# Substitutions in a nanobody modelled against an Escherichia coli adhesin regulator

The target was an Escherichia coli protein of the adhesin biosynthesis transcription regulatory family, possibly a single domain of it. Its binding site combined a loop near the N-terminus with neighbouring helices and a short connecting turn. The binder was a 119-residue nanobody. All structures and changes in binding described here were computed, and none was checked by experiment.

Target sequence: MRNFWKTNKKRYAYPGCMGAEQFDLLIDISAIHSEKVISALKDYYVTGLEPKDACKKNKVSMSYFSVSRNKLMLLNSLVASVARYYSPASV

Starting nanobody: QVQLVESGGGLVQAGGSLRLSCAASGSIFYLGNTGWYRQAPGKQRELVATILRDGDTYYADSVKGRFTISRDNAKNTVYLQMNSLKPEDTAVYYCRHGSPRGGEPYDYWGQGTQVTVSS

Here is the predicted structure of the unmutated complex.
Amino acid sequence: MRNFWKTNKKRYAYPGCMGAEQFDLLIDISAIHSEKVISALKDYYVTGLEPKDACKKNKVSMSYFSVSRNKLMLLNSLVASVARYYSPASV
Amino acid sequence: QVQLVESGGGLVQAGGSLRLSCAASGSIFYLGNTGWYRQAPGKQRELVATILRDGDTYYADSVKGRFTISRDNAKNTVYLQMNSLKPEDTAVYYCRHGSPRGGEPYDYWGQGTQVTVSS
Repeated sequence: MRNFWKTNKKRYAYPGCMGAEQFDLLIDISAIHSEKVISALKDYYVTGLEPKDACKKNKVSMSYFSVSRNKLMLLNSLVASVARYYSPASV
Repeated sequence: QVQLVESGGGLVQAGGSLRLSCAASGSIFYLGNTGWYRQAPGKQRELVATILRDGDTYYADSVKGRFTISRDNAKNTVYLQMNSLKPEDTAVYYCRHGSPRGGEPYDYWGQGTQVTVSS
């Protein structure tokens, strides 16, 4: 049985998991340029719409959405991995 | 471990009002986005309303003008005021909070509260 709220193998790919500023920055450094898919991803990541509703609202196929979501998920994971090199040392 | 507990559901006549509450066991709501979702029998779960970390709100078209989401950070509680209820609003309502803080994104769900609107 498929249930979006039970998926735990994609720990950064669930509805409403991201702030708008973080999302915008990730899009800016991504290769994702389609306005429709960016809007669908924002509706998913920031607003919290389920994938089907985000795709329907923005007229994007589920397959294109899923590929783009995976790209952004990987990018976010990589950014998280390198972030320690930009954090100032603390006492 | 943070827990979310929904309350305020029940049986109400069409045209009536209910106020749902989502209480957190800790001060987490200021850290991320919080939403109310609902699932009716035989239907997919849908987003009803979201309040973002910055206070901006979203409402599904089916509830705009009738439902209001709000947050009281001091009480660690998010509310959903539901006015002018219709039989099609009958569902289990879930509170959900997403917190990206601490490098580990956390996705918290409540157990749900039943709302039944009779004609």

Residues are numbered sequentially along each chain, without an antibody numbering scheme. In the starting model, the nanobody's CDR3 ran along target residues Tyr12 to Gly16, while CDR2 and the framework covered target Val46 to Glu50. Each mutant was built on, and compared with, the best design so far, called the working design. All substitutions were in the nanobody.

## Tyr58Asn + Tyr106Asn

Tyr58Asn + Tyr106Asn was predicted to bind far worse than the starting design. In CDR2, Tyr58 had rested on target Thr47 and Leu49, and in CDR3 the backbone of Tyr106 had hydrogen-bonded to target Tyr14. The mutant could not be placed reliably on the target. Replacing aromatic rings with small amides may have removed packing surface or support for CDR3.

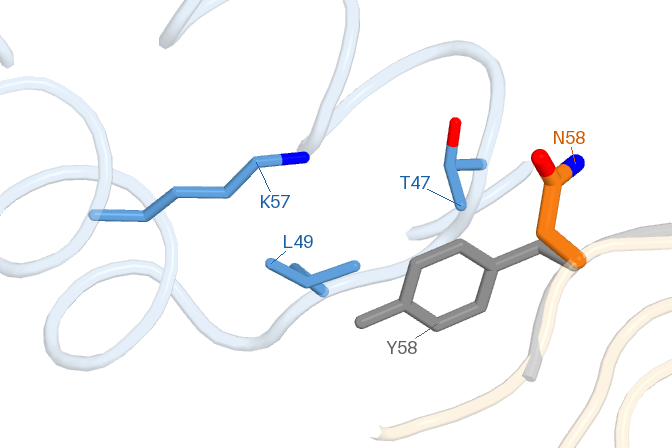
Tyr58Asn, overlaid on the earlier pose near target Thr47 and Leu49, with the old side chain gray, the new one orange and target residues blue. Here and below, any dashes link polar atoms that lie close in one sampled model; some don't hold up in repeat predictions, and the text doesn't count them.

## Thr50Val + Pro105Leu + Tyr106Ile

Thr50Val + Pro105Leu + Tyr106Ile came out far behind in the prediction, with no dependable binding geometry. Thr50 in CDR2 had hydrogen-bonded to the backbone of target Thr47, which the similarly shaped valine cannot do without a hydroxyl. The mutant also gave up Pro105, which lay against target Tyr12 and Tyr14, and the neighbouring Tyr106. Any of these changes could have been responsible.

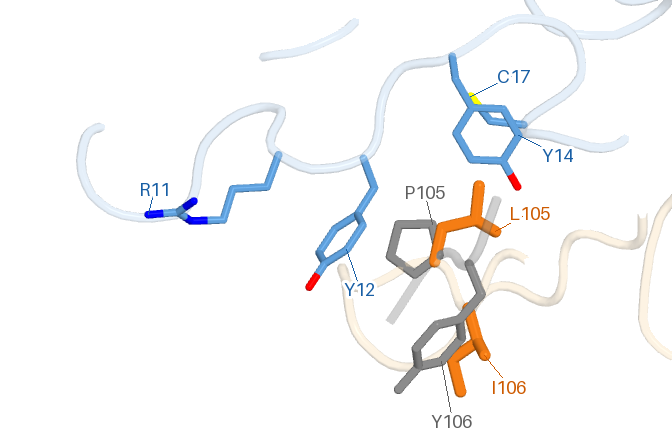
Pro105Leu + Tyr106Ile beside target Tyr12, Tyr14 and Cys17.

## Ser99Asn + Pro100Ile + Asp107Ser

With Ser99Asn + Pro100Ile + Asp107Ser, all in CDR3, the modelled interaction became stronger, and this mutant became the working design. Pro100 had only grazed target Cys17, whereas Ile100 settled against Cys17 and Met18 and formed a backbone-to-backbone hydrogen bond with Cys17. Unlike proline, isoleucine has a backbone NH to donate, which may have helped.

Asn99 made only a marginal approach to target Cys17, and Ser107 kept the aspartate's contact with target Tyr14. Elsewhere, the backbone of nanobody Gly103 gained a hydrogen bond to target Asn76, and Pro105 reached target Cys17. Position 100 changed most visibly, but its contribution was not isolated.

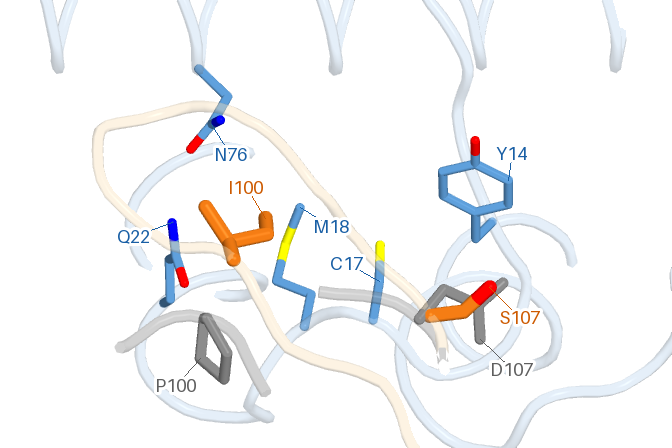
Pro100Ile + Asp107Ser with target Tyr14, Cys17 and Met18.

## Asn33Ile + Pro105Ile

Asn33Ile + Pro105Ile fell far behind the working design in the prediction and had no trustworthy pose. Asn33, in CDR1, had hydrogen-bonded to the target backbone at Gly16, Met18 and Val46, bridging the two main segments of the site. An isoleucine side chain cannot form such bonds. The branched Ile105 may also have fitted poorly where proline had met target Tyr14, Cys17 and Met73.

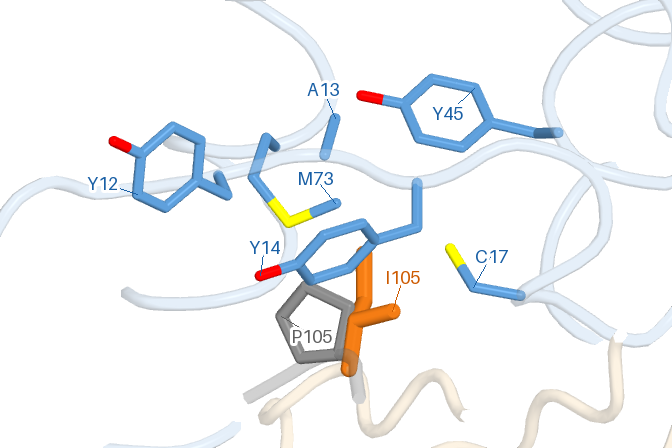
Pro105Ile, overlaid on the earlier pose among target Tyr14, Cys17 and Met73.

## Ile100Trp + Ser107Met

Ile100Trp + Ser107Met was predicted to bind better and was adopted as the working design. The pose shifted, and Trp100 covered target Cys17 and Met18 while extending to Gln22 and Asn76. Met107, like the serine before it, lay against target Tyr14. The backbone bond between position 100 and target Cys17 disappeared, as did the bond from Gly103 to target Asn76. The broad indole ring plausibly buried enough surface to compensate, although methionine may have contributed.

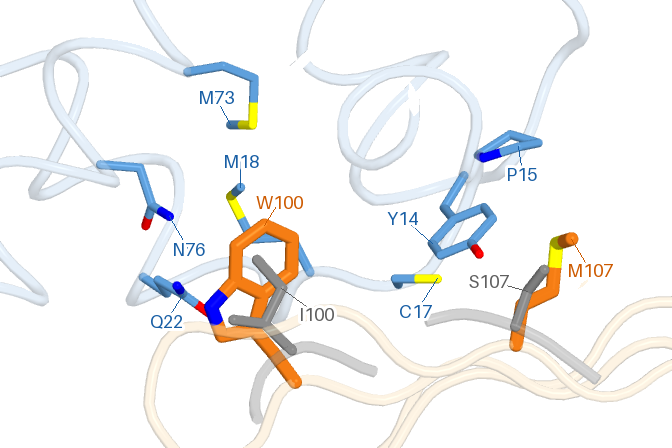
Ile100Trp + Ser107Met with target Tyr14, Cys17, Met18, Gln22 and Asn76.

## Arg96Leu + Pro105Arg

Arg96Leu + Pro105Arg weakened the modelled interaction and was not retained. Arg96, at the base of CDR3, had hydrogen-bonded to the backbone of target Pro15 and Gly16. In a shifted pose, Leu96 contacted target Trp5 instead. Arg105 preserved the contacts with target Tyr14 and Cys17 and added a bond to the Tyr14 backbone, while framework Tyr37 gained packing against target Pro15 and Gly48.

However, Asn33 lost its bond to target Gly16, and Trp100 left target Gln22. The new contacts apparently did not make up for the looser hold on the loop.

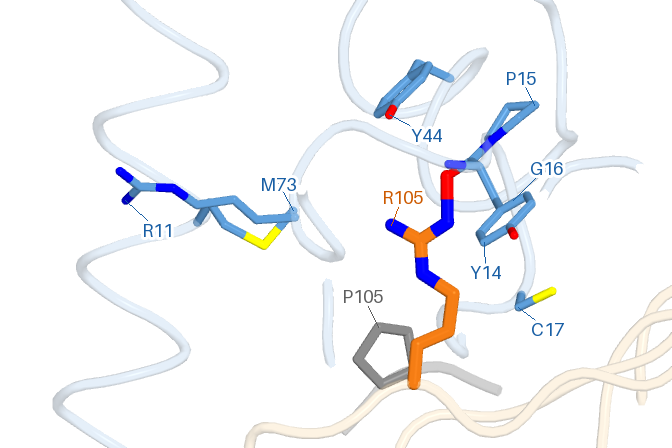
Pro105Arg near target Tyr14, Pro15, Gly16 and Cys17.

## Asn33Leu + Glu104Asp

For Asn33Leu + Glu104Asp, predicted binding was much worse, and no reliable complex emerged. Glu104 in CDR3 had made no persistent target contact, and aspartate kept its charge. The likelier cause was therefore Leu33, which resembles asparagine in shape but offers no polar partner to the backbone of target Gly16, Met18 and Val46.

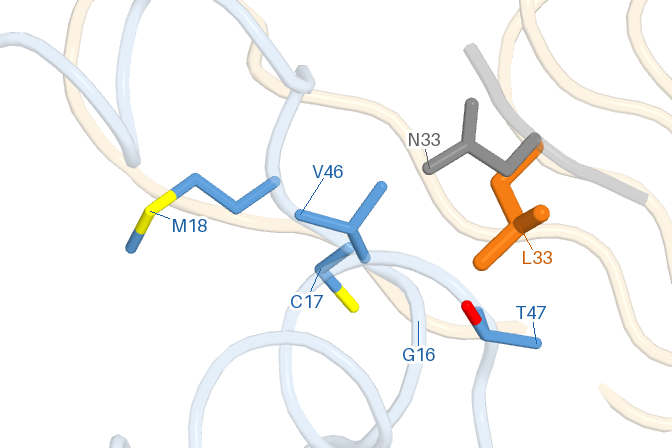
Asn33Leu, overlaid on the earlier pose beside target Gly16, Met18 and Val46.

## Arg96Asn + Met107Phe

Arg96Asn + Met107Phe also came out far behind in the prediction. Asn96 only brushed target Pro15, suggesting that it was too short to make arginine's backbone bonds. Phe107 lay against target Tyr14 and Pro15, and Trp100 gained a bond to the target Cys17 backbone. The pose moved, however, separating Tyr58 from target Leu49 and Pro105 from target Cys17.

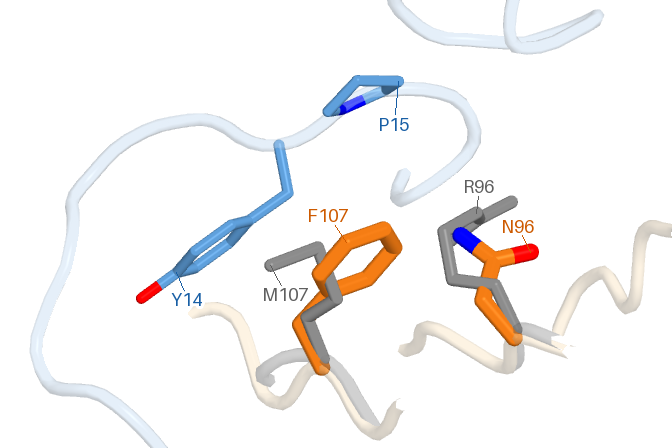
Arg96Asn + Met107Phe beside target Tyr14 and Pro15, with the old binder laid onto the new pose.

## Tyr58Phe + Arg96Gln

The modelled interaction of Tyr58Phe + Arg96Gln was much weaker than that of the working design. Gln96 kept a hydrogen bond to the target Pro15 backbone but lost Gly16, and Phe58 stayed on target Thr47 but lost Leu49. As the pose shifted, Pro105 again left target Cys17, although Tyr37, Thr50 and Trp100 gained contacts. These modest differences did not fully explain the size of the drop.

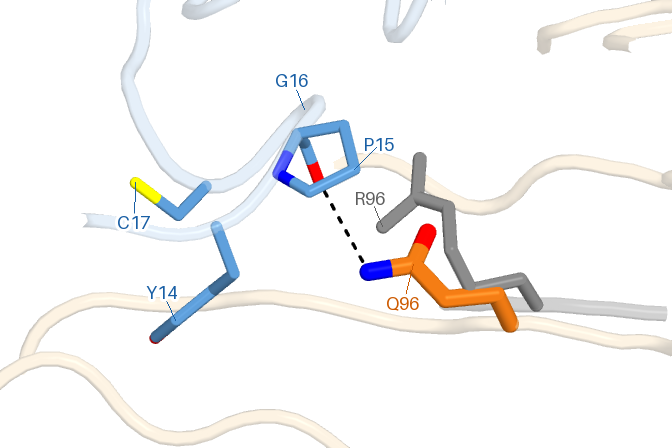
Arg96Gln beside target Pro15 and Gly16.

## Asn33Thr + Trp100Leu

Asn33Thr + Trp100Leu was predicted to bind much worse, and its placement was uncertain. Threonine is polar, but its short, branched side chain probably could not reproduce the bridge made by the Asn33 amide. Leucine also offered less surface than tryptophan to target Cys17, Met18, Gln22 and Asn76. Since the similarly sized isoleucine had supported a defined pose at position 100, position 33 was the stronger suspect.

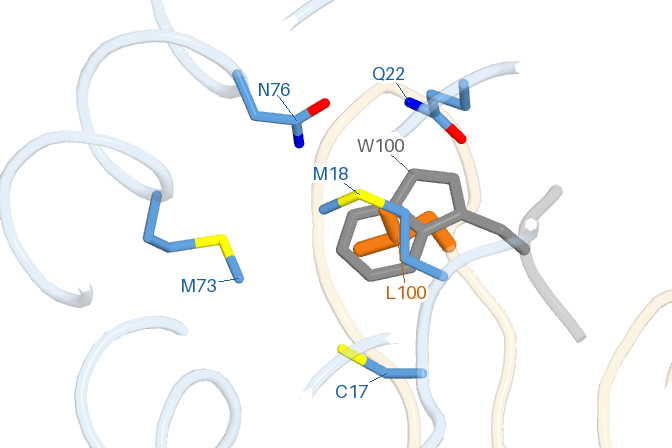
Trp100Leu near target Cys17, Met18, Gln22 and Asn76.

## Asn99Arg + Trp100Pro + Met107Ser

Asn99Arg + Trp100Pro + Met107Ser finished far behind in the prediction. Pro100 retained only target Met18 from the patch that tryptophan had covered, and Ser107 scarcely reached target Tyr14. Arg99 remained as peripheral to target Cys17 as asparagine had been. Loss of the indole surface was the most evident explanation, and a new contact between Tyr37 and target Gly48 did not offset the losses.

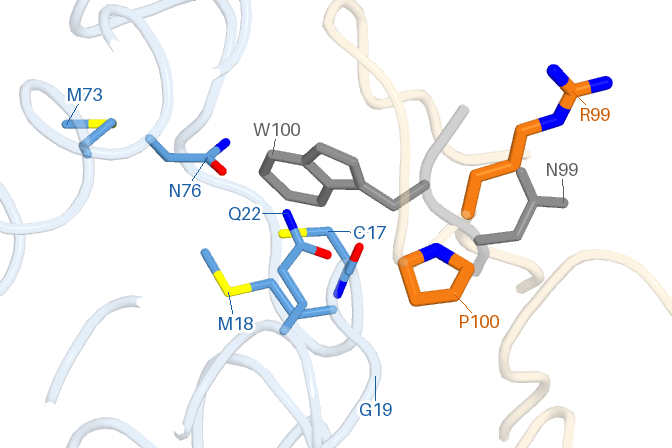
Asn99Arg + Trp100Pro near target Cys17, Met18, Gln22 and Asn76.

## Asn33Arg + Gly98Arg + Glu104Ile

Asn33Arg + Gly98Arg + Glu104Ile made the modelled interaction far weaker and left no credible pose. Arginine can donate hydrogen bonds, but it was probably too long to replace Asn33 between the target segments. Gly98 in CDR3 had skimmed target Gly16 and Cys17, so a large side chain there may have added crowding. Glu104 had no stable target contact to lose.

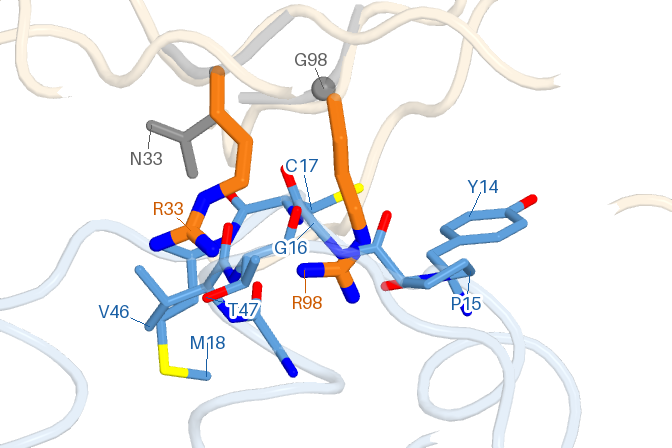
Asn33Arg + Gly98Arg, overlaid on the earlier pose near target Gly16, Cys17, Met18 and Val46.

## Pro105Met + Met107Ser

Pro105Met + Met107Ser came out ahead in the prediction and became the working design. Whereas proline had touched target Tyr14 and Cys17, Met105 reached a largely hydrophobic patch formed by target Ala13, Cys17, Met18, Tyr45 and Met73. Its flexible, unbranched side chain seemed well suited to fitting among these residues.

Ser107 maintained the contact with target Tyr14. Trp100 exchanged target Gln22 and Asn76 for Gly19, and Gly103 recovered its backbone bond to target Asn76. The contacts pointed to Met105 as the source of the gain, although it was not tested alone.

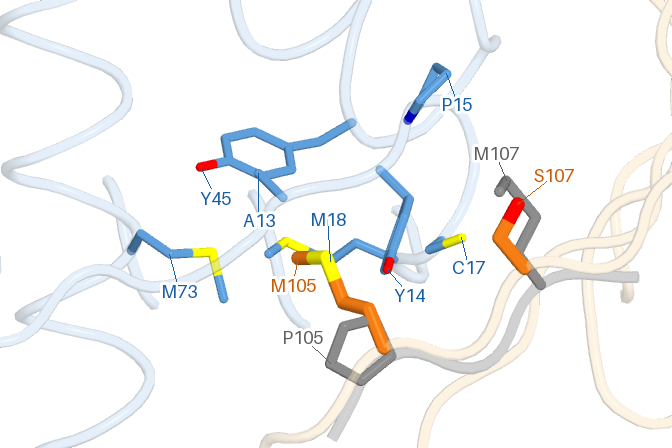
Pro105Met + Met107Ser with target Ala13, Tyr14, Cys17, Met18, Tyr45 and Met73.

## Trp100Pro + Met105Trp

Trp100Pro + Met105Trp was predicted to bind far worse. Pro100 kept target Cys17 but lost Met18 and Gly19. Trp105 spread over target Tyr12, Ala13, Tyr14, Cys17, Met18 and Asn76, yet missed Tyr45 and Met73, and the Gly103 bond to target Asn76 disappeared. The rigid ring may have been unable to follow methionine into the patch, and its wider footprint did not rescue a mutant lacking Trp100.

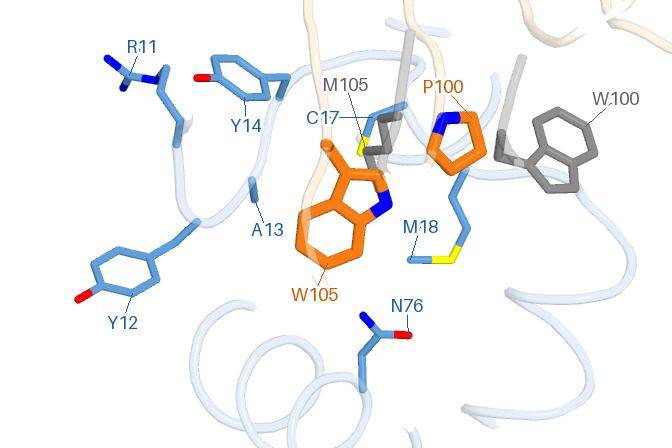
Trp100Pro + Met105Trp with target Tyr12, Tyr14, Cys17, Met18 and Asn76.

## Leu52Phe + Arg96Tyr + Asn99Trp

With Leu52Phe + Arg96Tyr + Asn99Trp, the modelled interaction again became much weaker. Phe52 in CDR2 added target Thr47 to leucine's contact with Val46. Tyr96 reproduced the packing and backbone bond that arginine made with target Pro15 in this working design, and Trp99 stayed at the fringe of target Cys17. Met105 traded target Ala13 for Tyr14. The contacts did not account for the result; strain from the added rings or loss of arginine's charge remained possibilities.

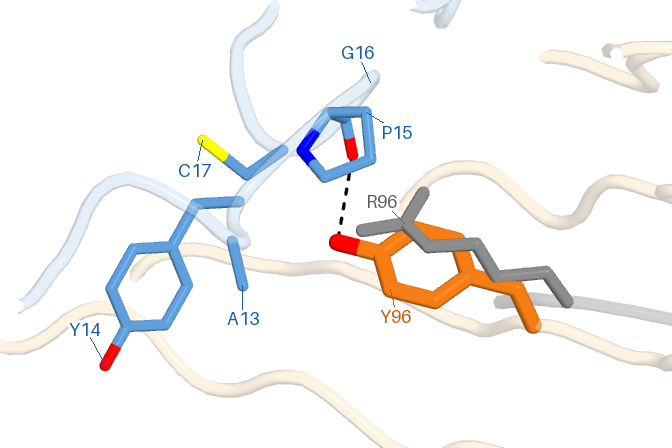
Arg96Tyr beside target Tyr14, Pro15 and Gly16.

## Asn33Leu + Arg96Ile + Glu104Gln

Asn33Leu + Arg96Ile + Glu104Gln came out far behind in the prediction, without a reliable pose. Neither hydrophobic replacement could supply the bonds that Asn33 had made to target Gly16, Met18 and Val46, or that Arg96 had made to target Pro15. Their loss seemed more consequential than neutralising Glu104, which had no lasting target contact.

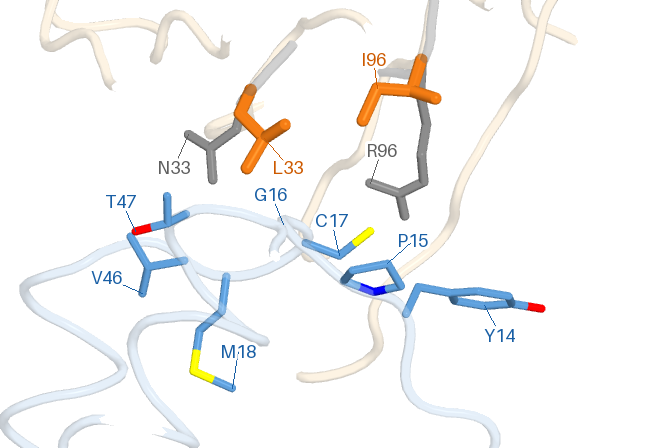
Asn33Leu + Arg96Ile, overlaid on the earlier pose near target Pro15, Gly16, Met18 and Val46.

## The resulting design and the target's preferences

The best design overall was the working design reached through Pro105Met + Met107Ser. It differed from the start by Ser99Asn + Pro100Trp + Pro105Met + Asp107Ser, was predicted to bind far better, and had a confidently modelled interface.

Final nanobody: QVQLVESGGGLVQAGGSLRLSCAASGSIFYLGNTGWYRQAPGKQRELVATILRDGDTYYADSVKGRFTISRDNAKNTVYLQMNSLKPEDTAVYYCRHGNWRGGEMYSYWGQGTQVTVSS

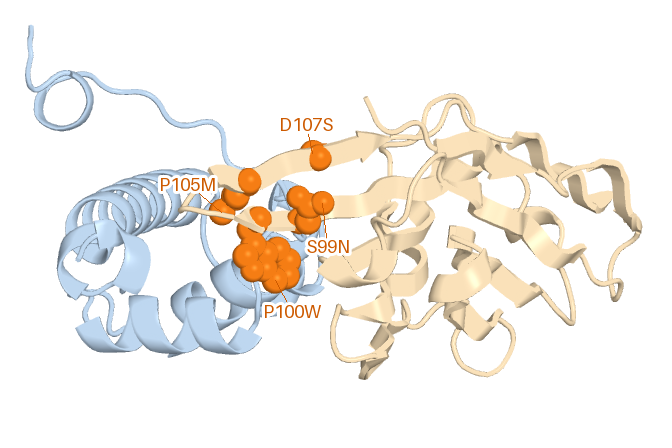
The whole final complex, with the target pale blue, the nanobody pale orange and side chains that differ from the start as orange spheres.

The predictions favored polar anchors to the target's exposed backbone, combined with hydrophobic packing from CDR3. Nanobody Asn33 supplied a compact amide linking target Gly16, Met18 and Val46, and Arg96 supplied a long hydrogen-bond donor to target Pro15. Every mutant that replaced Asn33 lost a reliable pose, and every one that replaced Arg96 fell behind, though each also carried other substitutions.

For packing, the predictions favored a broad aromatic at position 100, over target Cys17 to Gly19, and a flexible methionine at position 105, reaching target Tyr45 and Met73. Position 107, against target Tyr14, accepted serine or methionine, while position 99 contributed little direct contact. Around target Val46 to Glu50, the best model retained the backbone-directed hydrogen bonds of nanobody Tyr37 and Thr50, the packing of Leu47, Leu52 and Tyr58, and the salt bridge from Arg45 to target Glu50.

The predictions argued against replacing either polar anchor, even with another polar residue, and against returning proline to position 100. More tentatively, they disfavored altering Tyr58 or Tyr106, enlarging Gly98, and placing branched, charged or bulky aromatic side chains at position 105.